Reading a binder interface, one variant at a time

The target is the fumarate reductase/succinate dehydrogenase flavoprotein-like C-terminal domain-containing protein from Patescibacteria group.

Target sequence: MIRQQLQKLMWEKVGIVRRRRYLKEALKQIKKWEKQKVEDMELRNMLLVSRLIVESALKRKKSLGCHYVL

Starting binder sequence: STIRKDGVTIELEEHDGIVLLFVYPKELTEKVLKVVVDTIDSVLEDGKRAVLVMKIPGARSVAVIFHLYYGTAYFEDKDEGRAFAAQ

Backbone model:
Amino acid sequence: MIRQQLQKLMWEKVGIVRRRRYLKEALKQIKKWEKQKVEDMELRNMLLVSRLIVESALKRKKSLGCHYVL
Amino acid sequence: STIRKDGVTIELEEHDGIVLLFVYPKELTEKVLKVVVDTIDSVLEDGKRAVLVMKIPGARSVAVIFHLYYGTAYFEDKDEGRAFAAQ
Repeated sequence: MIRQQLQKLMWEKVGIVRRRRYLKEALKQIKKWEKQKVEDMELRNMLLVSRLIVESALKRKKSLGCHYVL
Repeated sequence: STIRKDGVTIELEEHDGIVLLFVYPKELTEKVLKVVVDTIDSVLEDGKRAVLVMKIPGARSVAVIFHLYYGTAYFEDKDEGRAFAAQ
């Protein structure tokens, strides 16, 4: 369930529309999942890299007005 | 060229606007992943495409996330990555 929700979150809020508000919402949700007891190491790594990607995107000077075409 | 940061080494090969990232850590750690993320960000900011070449337990699952967010291709084998980039 978390795996599918994470993939959907990344697609909807991080991959398509890269507005600062959506990135902050995504970051909050990812951190919430990281705090849960996720015993699947594969899923924990996916959450970790997702958080790092979103944190990096929030640091860019033009992240709010710049879209990556996927 | 080579990036060495926080004990992480990434070898870079550019093929006409496609940058291969060769990443071969002993284990998949947050430090490794952060250097990879920062490197891919830099490649994409330059208007280039990134390809991740990495063979370590757990790489395939994180590669799914890299593909979803960055559109990166993923390979475990250097020669397959190079063949993709040279097409």

Every structure and every binding outcome discussed here is computed from modelled complexes of target and binder; none has been measured.

What verdict would you give Phe66→Val plus Leu68→Pro for binding the target? Both residues sit on the binder's second helix. In the starting design, Phe66 packs against Val49 and Ile53 of the target, and Leu68 rests on the target's Gln7.

Prediction: Unfavourable; binding is expected to drop by a large margin, and the starting design remains the best design so far. The model finds no dependable placement for this variant, so its new contacts cannot be read. A likely reason is the proline, which fits poorly inside a helix, though the two mutations are not separated here.

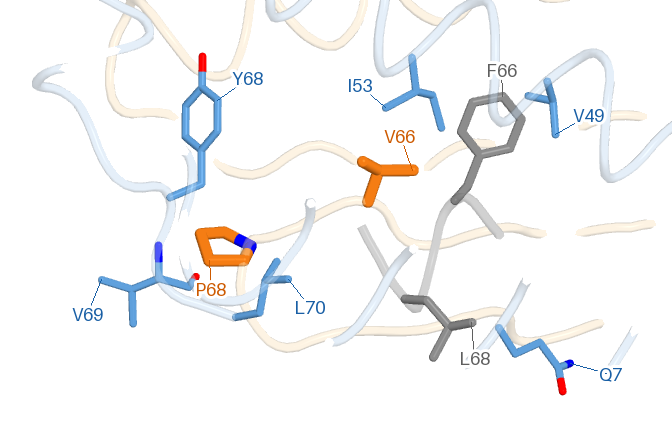
Phe66→Val and Leu68→Pro laid onto the earlier design's pose, with old side chains in gray, new ones in orange, and target residues including Gln7, Val49 and Ile53 in blue. The close-ups each come from a single predicted structure, whose polar contacts are dashed; a bond that most other predictions lack is treated as absent in the text.

Tell me if Lys34→His together with Glu45→Pro compromises binding. Both positions are on the binder's first helix. Lys34 packs on the target's Leu52, with the like-charged Lys59 of the target close by. Glu45 makes only marginal contact with the target's Arg60 and Lys62.

Prediction: Yes, binding is compromised, and severely, according to the model. The starting design carries on unchanged. Again the complex has no trustworthy pose, so nothing can be said about what His34 or Pro45 touches. Proline within a helix is again a plausible culprit, but the histidine arrived with it and cannot be cleared.

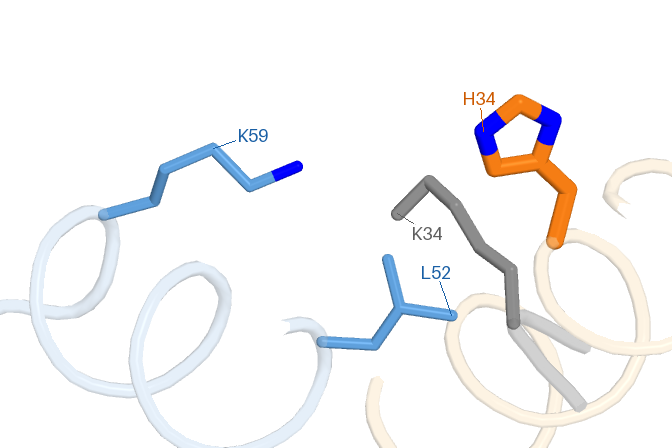
Lys34→His beside the target's Leu52 and Lys59.

Is the Ser61→Met, Leu68→Met variant predicted to bind the target more strongly? Ser61, on the second helix, packs on the target's Glu42 and Met46. Leu68 still lies against the target's Gln7.

Prediction: No, it appears to bind more weakly, so the best design so far is still the starting one. Met61 now packs on the target's Gln7 and Met46, having left Glu42, and Met68 packs on the target's Trp11. Binder Leu28 reaches Asn45, the backbone of binder Pro57 hydrogen-bonds to Asn45, and the side chain of binder Tyr69 hydrogen-bonds to the backbone of Met10. Against these gains, binder Val37 loses its packing on Leu52 and Ile53. That lost nonpolar contact probably matters, though the model cannot say which mutation causes it.

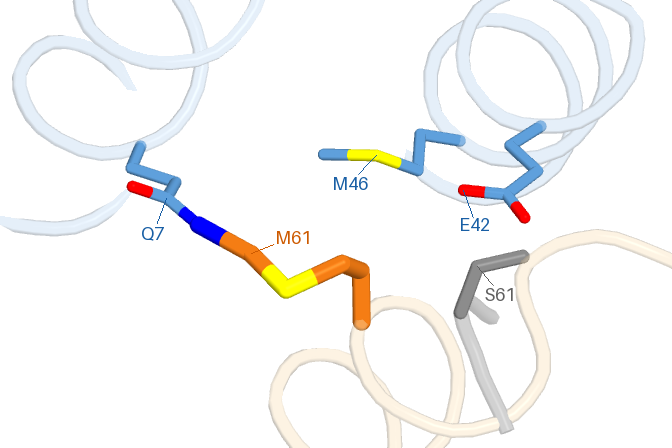
Ser61→Met near the target's Gln7, Glu42 and Met46.

Predict the outcome of Ser61→Lys with Tyr70→Phe on complex formation with the target. Ser61 is the small residue against the target's Glu42 and Met46. Tyr70, further along the same helix, packs on the target's Ile53.

Prediction: Complex formation is predicted to be strongly disfavoured, and the mutations are not kept. The modelled pose is too uncertain to yield contacts. A lysine near a glutamate might sound attractive, and phenylalanine keeps the aromatic ring, so the known contacts do not explain this result.

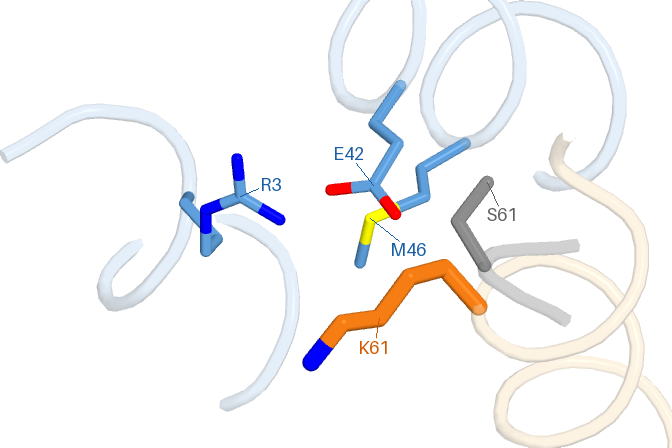
Ser61→Lys near the target's Arg3, Glu42 and Met46.

Is binding impaired by Phe66→Ile and Tyr70→Ile? Two aromatic residues are replaced at once. Phe66 packs on the target's Val49 and Ile53, while Tyr70 packs on Ile53 alone.

Prediction: Yes, impaired, and the modelled loss is large. The starting design stays in place. No reliable arrangement emerges for either isoleucine. Both replacements are nonpolar, as the surface around Ile53 would seem to allow, so the reason is left open, as is the share of blame each mutation carries.

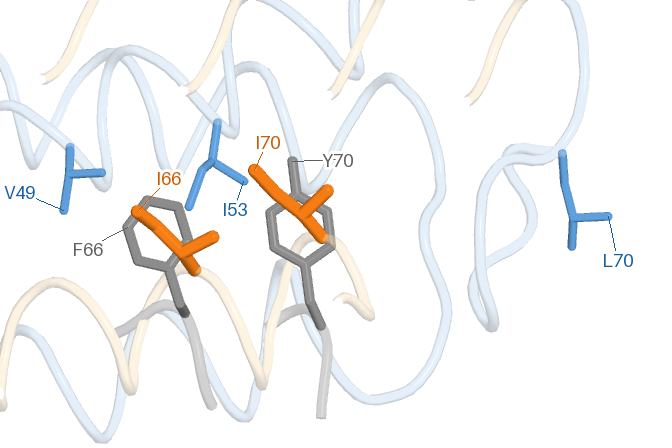
Phe66→Ile and Tyr70→Ile beside the target's Val49, Ile53 and Leu70.

What verdict would you give Tyr69→Met plus Ala73→Lys for binding the target? Tyr69, on the second helix, packs on the target's Val14, Arg18 and Ile53 and hydrogen-bonds to its Arg60. Ala73, on a strand, has no lasting contact with the target.

Prediction: Favourable; binding is expected to go up, and this variant becomes the best design so far. Met69 packs on the target's Met10 and Val14, while Lys73 still has no steady contact. Binder Glu45 now packs on Arg60 and forms a salt bridge with it, and binder Tyr70 hydrogen-bonds to Arg18. Binder Leu33 gives up its packing on Val49. Methionine's nonpolar side chain probably suits Met10 and Val14, but the pair was tested together, so neither mutation can claim the improvement alone.

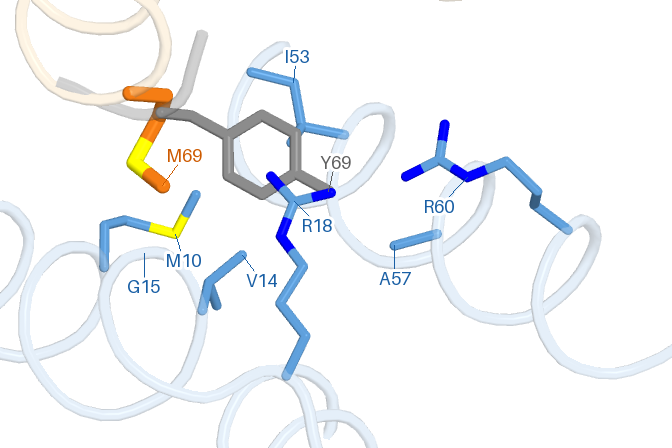
Tyr69→Met among target residues including Met10, Val14, Arg18, Ile53 and Arg60.

Tell me if Ser61→Phe with Leu68→Arg compromises binding. Both start from the new best design. Ser61 packs on the target's Glu42 and Met46, and Leu68 on its Gln7.

Prediction: Yes, binding is compromised, with a large modelled loss, so both mutations are dropped. The whole pose shifts. Phe61 packs on the target's Leu6, Gln7 and Met46, and Arg68 packs on its Trp11. Binder Glu27 gains a salt bridge with Arg44, and binder Leu28 packs on Asn45, but binder Glu30 comes close to the like-charged Glu55 and loses its packing on Leu48. Binder Val37 lets go of Leu52 and Ile53. One plausible cost is putting a charged arginine where a nonpolar leucine sat.

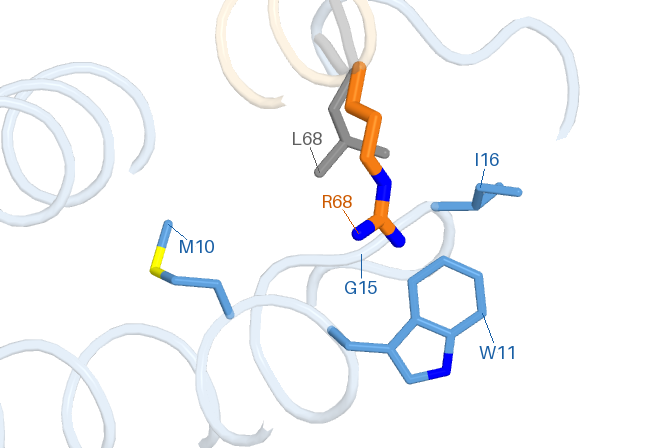
Leu68→Arg, with the old binder laid onto the new pose, near target residues including Met10 and Trp11.

Is the Leu33→Ile, Phe66→Tyr variant predicted to bind the target more strongly? Leu33, on the first helix, packs on the target's Leu48. Phe66, on the second, packs on Val49 and Ile53.

Prediction: No, it appears to bind more weakly, and the best design so far does not change. Ile33 actually touches more of the target: Leu48, Val49 and Leu52. Tyr66 keeps Ile53 but loses Val49. Elsewhere binder Leu44 packs on Leu64 and Ser61 on Asn45, while binder Val62 leaves Asn45. Binder Glu30 loses both its salt bridge with Arg51 and its packing on Leu52. Losing that pairing of opposite charges may outweigh the extra contacts.

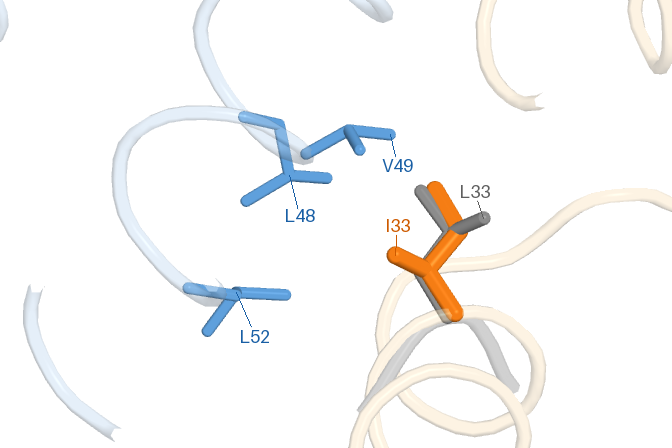
Leu33→Ile against the target's Leu48, Val49 and Leu52.

Predict the outcome of Glu30→Trp and Ser61→Val on complex formation with the target. Glu30, on the first helix, packs on the target's Leu48 and Leu52 and forms a salt bridge with its Arg51. Ser61 sits on Glu42 and Met46.

Prediction: Complex formation is predicted to be heavily disfavoured; the mutations go no further. The model offers no firm pose, so the contacts of Trp30 and Val61 are unknown. Tryptophan carries no charge to pair with Arg51, which is a reasonable suspect, although Val61 may share the blame.

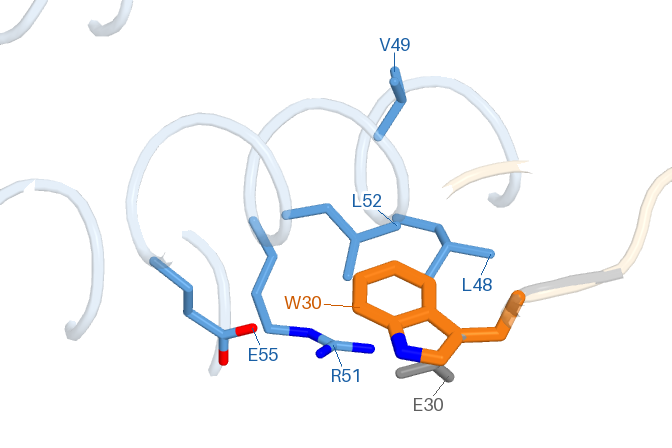
Glu30→Trp laid onto the earlier design's pose, near target residues including Leu48, Arg51 and Leu52.

Is binding impaired by Phe66→Leu with Leu68→Phe? In effect, the two side chains trade places. Phe66 packs on the target's Val49 and Ile53, and Leu68 on its Gln7.

Prediction: No, it's preserved; the modelled binding is about the same, and the earlier best is retained. Leu66 packs on Val49, and Phe68 packs on Trp11. Binder Met69 picks up Ile53, while binder Glu30 loses its packing on Leu52 and binder Tyr70 its hydrogen bond to Arg18. Both positions remain nonpolar, which may be why little changes overall.

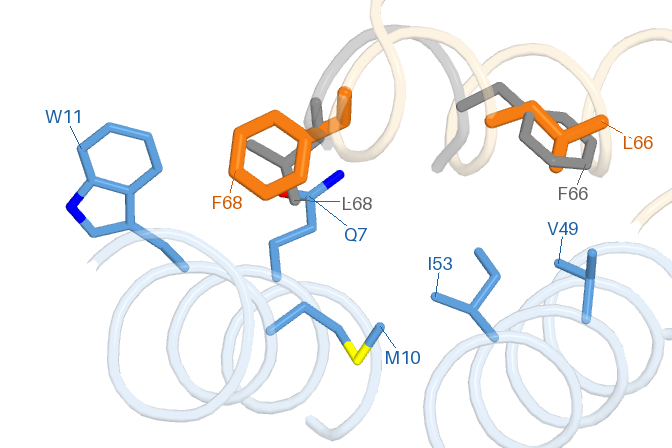
Leu68→Phe and Phe66→Leu near target residues including Gln7, Trp11, Val49 and Ile53.

What verdict would you give Phe66→Glu plus His67→Arg for binding the target? Phe66 packs on the target's Val49 and Ile53. His67, its neighbour in the helix, has no steady contact with the target.

Prediction: Unfavourable; binding is expected to fall sharply, and the best design so far stands. The pose shifts, Glu66 holds no steady contact, and Arg67 only grazes Gln7. Binder Val62 loses Asn45 and Val49, and Glu30 loses its packing on Leu52, though binder Ser61 gains Asn45 and Met69 gains Ile53. A charged glutamate is a poor match for nonpolar Val49 and Ile53, which probably contributes.

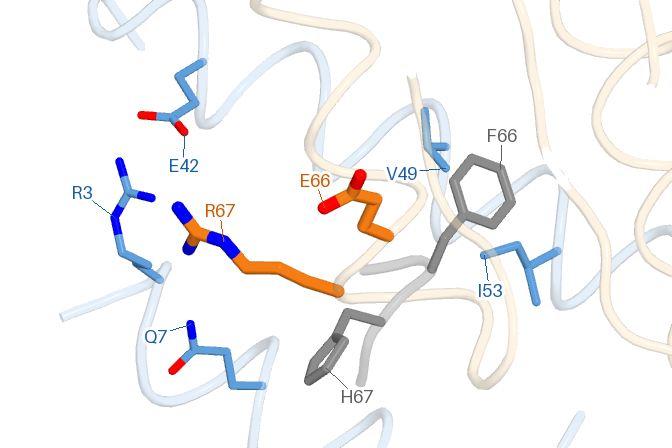
Phe66→Glu and His67→Arg near target residues including Gln7, Val49 and Ile53.

Tell me if Glu45→Met together with Val64→Ile compromises binding. In the best design so far, Glu45 packs on the target's Arg60 and forms a salt bridge with it. Val64, on the second helix, packs on the target's Met46.

Prediction: No, binding is expected to stay intact, at about the same level, and the design is not updated. Met45 still packs on Arg60 but without the salt bridge, and Ile64 still packs on Met46. The retained packing may be enough to hold the balance here.

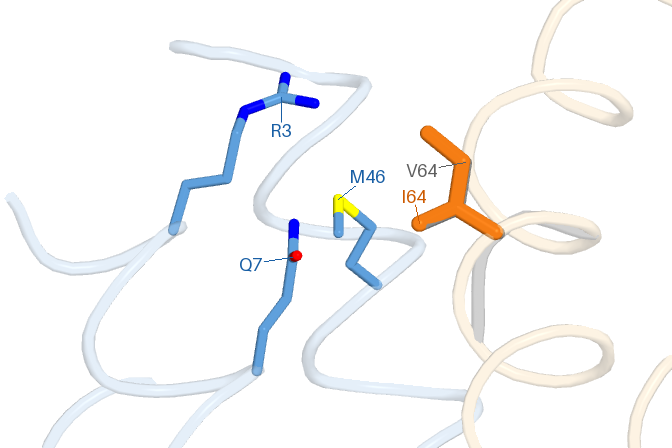
Val64→Ile near the target's Arg3, Gln7 and Met46.

Is the Glu45→Gln, Leu68→Asn variant predicted to bind the target more strongly? Glu45 has its packing and salt bridge with the target's Arg60, and Leu68 its packing on Gln7.

Prediction: No, it appears comparable, so the best design so far keeps its place. Gln45 packs on Arg60 without a salt bridge, and Asn68 has no steady contact. Binder Met69 gains Ile53, and binder Tyr70 loses its hydrogen bond to Arg18. Glutamine is close to glutamate in size, which probably preserves the packing on Arg60 even though the charge is gone.

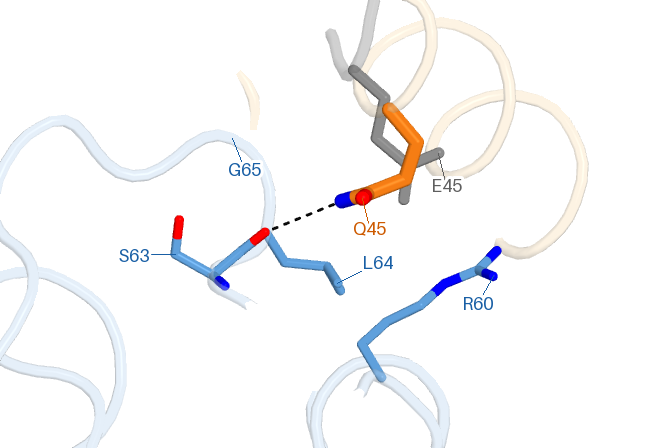
Glu45→Gln beside the target's Arg60, Ser63, Leu64 and Gly65.

Predict the outcome of Gly58→Asp and Leu68→Gln on complex formation with the target. Gly58 lies in a loop and only brushes the target's Asn45. Leu68 packs on the target's Gln7.

Prediction: Complex formation is predicted to be unaffected, or nearly so, and neither mutation is adopted. Asp58 sits close to the like-charged Glu42. Gln68 keeps its packing on Gln7 and adds a hydrogen bond from its side chain to that residue's backbone. Binder Leu33 gains Val49 and Met69 gains Ile53, while Tyr70 loses its bond to Arg18. The new hydrogen bond may offset the unfavourable charge near Glu42.

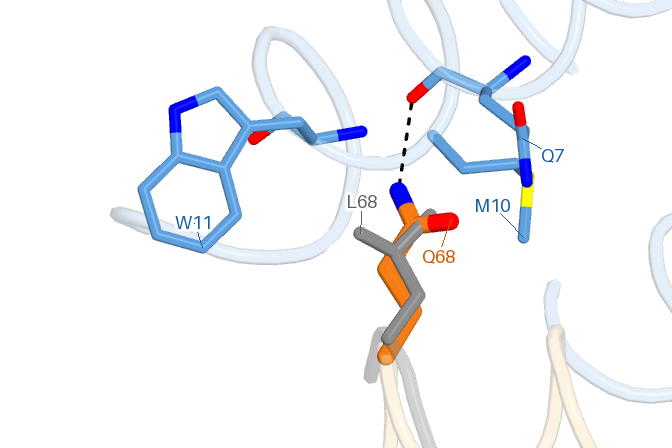
Leu68→Gln near the target's Gln7, Met10 and Trp11.

Is binding impaired by Asp41→Glu with Phe66→Leu? Asp41, on the first helix, hydrogen-bonds to the target's Ser56 and forms a salt bridge with its Arg60. Phe66 packs on Val49 and Ile53.

Prediction: Not at all; it's expected to be enhanced, and this variant becomes the best design so far. Glu41 keeps both the hydrogen bond to Ser56 and the salt bridge with Arg60. Leu66 only lightly touches Val49 and Ile53, but binder Leu68 now also packs on Trp11, and Met69 on Ile53. Binder Val37 loses Leu52, and Tyr70 loses its bond to Arg18. The added nonpolar contacts may help, but credit cannot be divided between the two mutations.

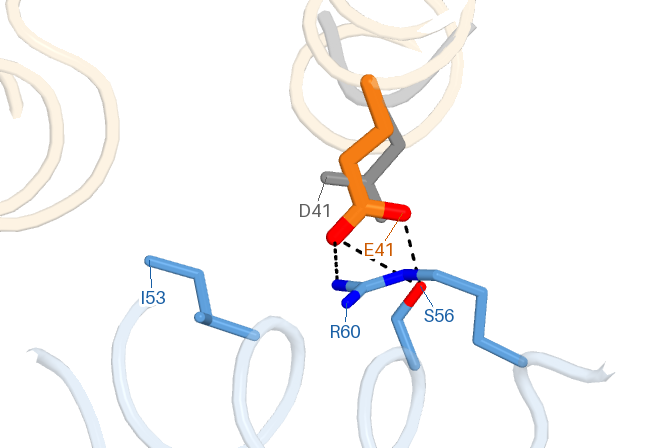
Asp41→Glu beside the target's Ile53, Ser56 and Arg60.

What verdict would you give Thr29→Leu plus Met69→Leu for binding the target? Thr29, in a loop, makes slight contact with the target's Leu48. Met69 now packs on Met10, Val14 and Ile53.

Prediction: Neutral; binding is expected to be flat, and the best design so far is unchanged. Leu29 has no steady contact, while Leu69 packs on the same three target residues as methionine did. Binder Ser61 gains a hydrogen bond to the backbone of Glu42, and Tyr70 packs on and hydrogen-bonds to Arg18. One nonpolar side chain for another at position 69 probably explains why so little moves.

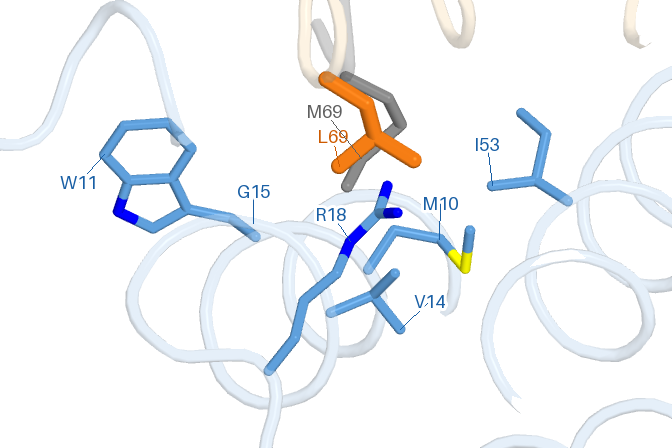
Met69→Leu among target residues including Met10, Val14 and Ile53.

Tell me if Glu30→Leu with Leu66→His compromises binding. Glu30 packs on the target's Leu48 and Leu52 and pairs with Arg51. Leu66 has only faint contact with Val49 and Ile53.

Prediction: Yes, binding is compromised, by a large modelled margin, and both mutations are set aside. Leu30 keeps its packing on Leu48 and Leu52 but not the salt bridge. His66 packs on Ile53. Binder Val37 gains Leu52, and binder Asp38 hydrogen-bonds to Ser56 and, through its backbone, to Arg60. Meanwhile Glu41 loses its links to those same two residues, and Ser61 loses Glu42. The missing negative charge opposite Arg51 is a likely part of the cost.

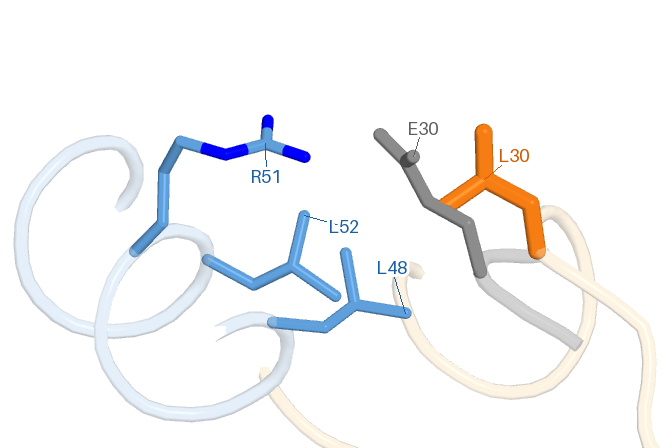
Glu30→Leu near the target's Leu48, Arg51 and Leu52.

Is the Glu41→Tyr, Leu68→Tyr variant predicted to bind the target more strongly? Glu41 holds Ser56 by a hydrogen bond and Arg60 by a salt bridge. Leu68 packs on the target's Gln7 and Trp11.

Prediction: No, it appears to bind far more weakly, and the best design so far holds. Tyr41 packs on Arg60 and Leu64, and its side chain hydrogen-bonds to the backbone of Lys62. Tyr68 keeps Trp11 but loses Gln7. Several nonpolar contacts appear: binder Val37 on Leu52, Leu44 on Leu64, and Leu66 on Val49. Glu30, however, loses Leu52. Tyrosine has no negative charge to offer Arg60, which may be why the new contacts fail to compensate.

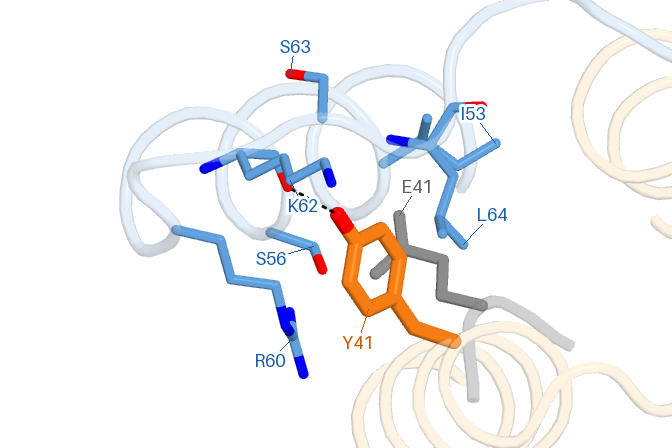
Glu41→Tyr near target residues including Ser56, Arg60, Lys62 and Leu64.

Predict the outcome of Ile65→Ala and Leu68→Arg on complex formation with the target. Ile65, on the second helix, packs on the target's Met46 and Val49. Leu68 packs on Gln7 and Trp11.

Prediction: Complex formation is predicted to be strongly disfavoured, so neither mutation is carried forward. Ala65 scarcely reaches Val49 and no longer packs on Met46. Arg68 hydrogen-bonds to Gln7, packs on the target's Tyr68 and Val69, and shares a backbone-to-backbone hydrogen bond with that Val69. Binder Val37 gains Leu52, Leu66 gains Val49, and Met69 gains the target's Tyr68. Alanine's smaller side chain probably leaves part of the nonpolar surface uncovered, though Arg68 may also be to blame.

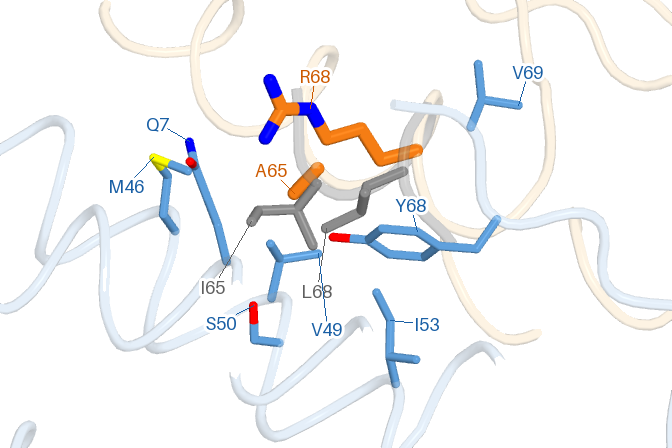
Leu68→Arg and Ile65→Ala near target residues including Gln7, Met46, Val49, Tyr68 and Val69.

The overall best is therefore the design that carries Asp41→Glu, Phe66→Leu, Tyr69→Met and Ala73→Lys, and it is predicted to bind far better than the starting design.

Final binder sequence: STIRKDGVTIELEEHDGIVLLFVYPKELTEKVLKVVVDTIESVLEDGKRAVLVMKIPGARSVAVILHLMYGTKYFEDKDEGRAFAAQ

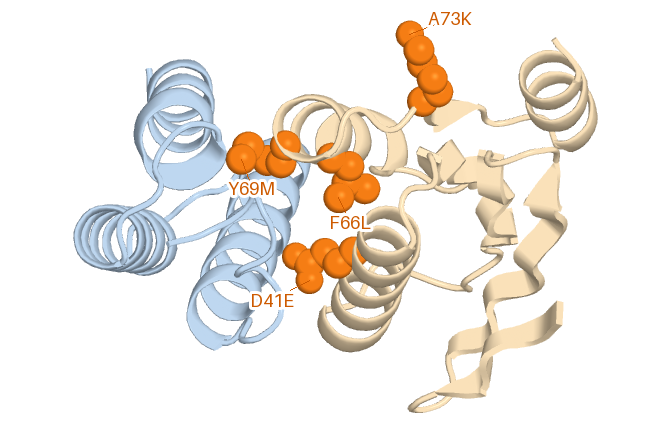
The whole final complex, with the target in pale blue, the binder in pale orange, and the side chains that differ from the start shown as orange spheres.

What does this target want from a binder? On the first helix, the predictions favor acids at positions 30 and 41, facing the target's Arg51 and Arg60. Uncharged replacements at either position came with large predicted losses, though always beside a second mutation. Between them, Leu33, Lys34 and Val37 cover Leu48, Leu52 and Ile53. Val37 was never changed, and the evidence on the other two comes only from pairs.

On the second helix, the predictions favor a nonpolar strip. Leucine serves well at 66, where glutamate and histidine accompanied large losses. Position 69 accepts methionine or leucine against Met10, Val14 and Ile53. Position 65 seems to need isoleucine's bulk over Met46 and Val49, and Val62, never varied, covers Asn45 and Val49. Tyr70 is best kept, since both replacements fell in pairs, for reasons the contacts do not show. Ser61 is best left small: all four larger side chains came with losses, again only in pairs.

Position 68 is more forgiving. Leucine works well beside Gln7 and Trp11, and phenylalanine, asparagine and glutamine all appeared in variants predicted to be comparable. Arginine there accompanied two large losses. Position 45 tolerates losing its charge, provided that proline is avoided.

So the predictions favor acids facing the arginines and nonpolar side chains over the target's nonpolar patch. They advise against charge at 66, arginine at 68, and proline within either helix.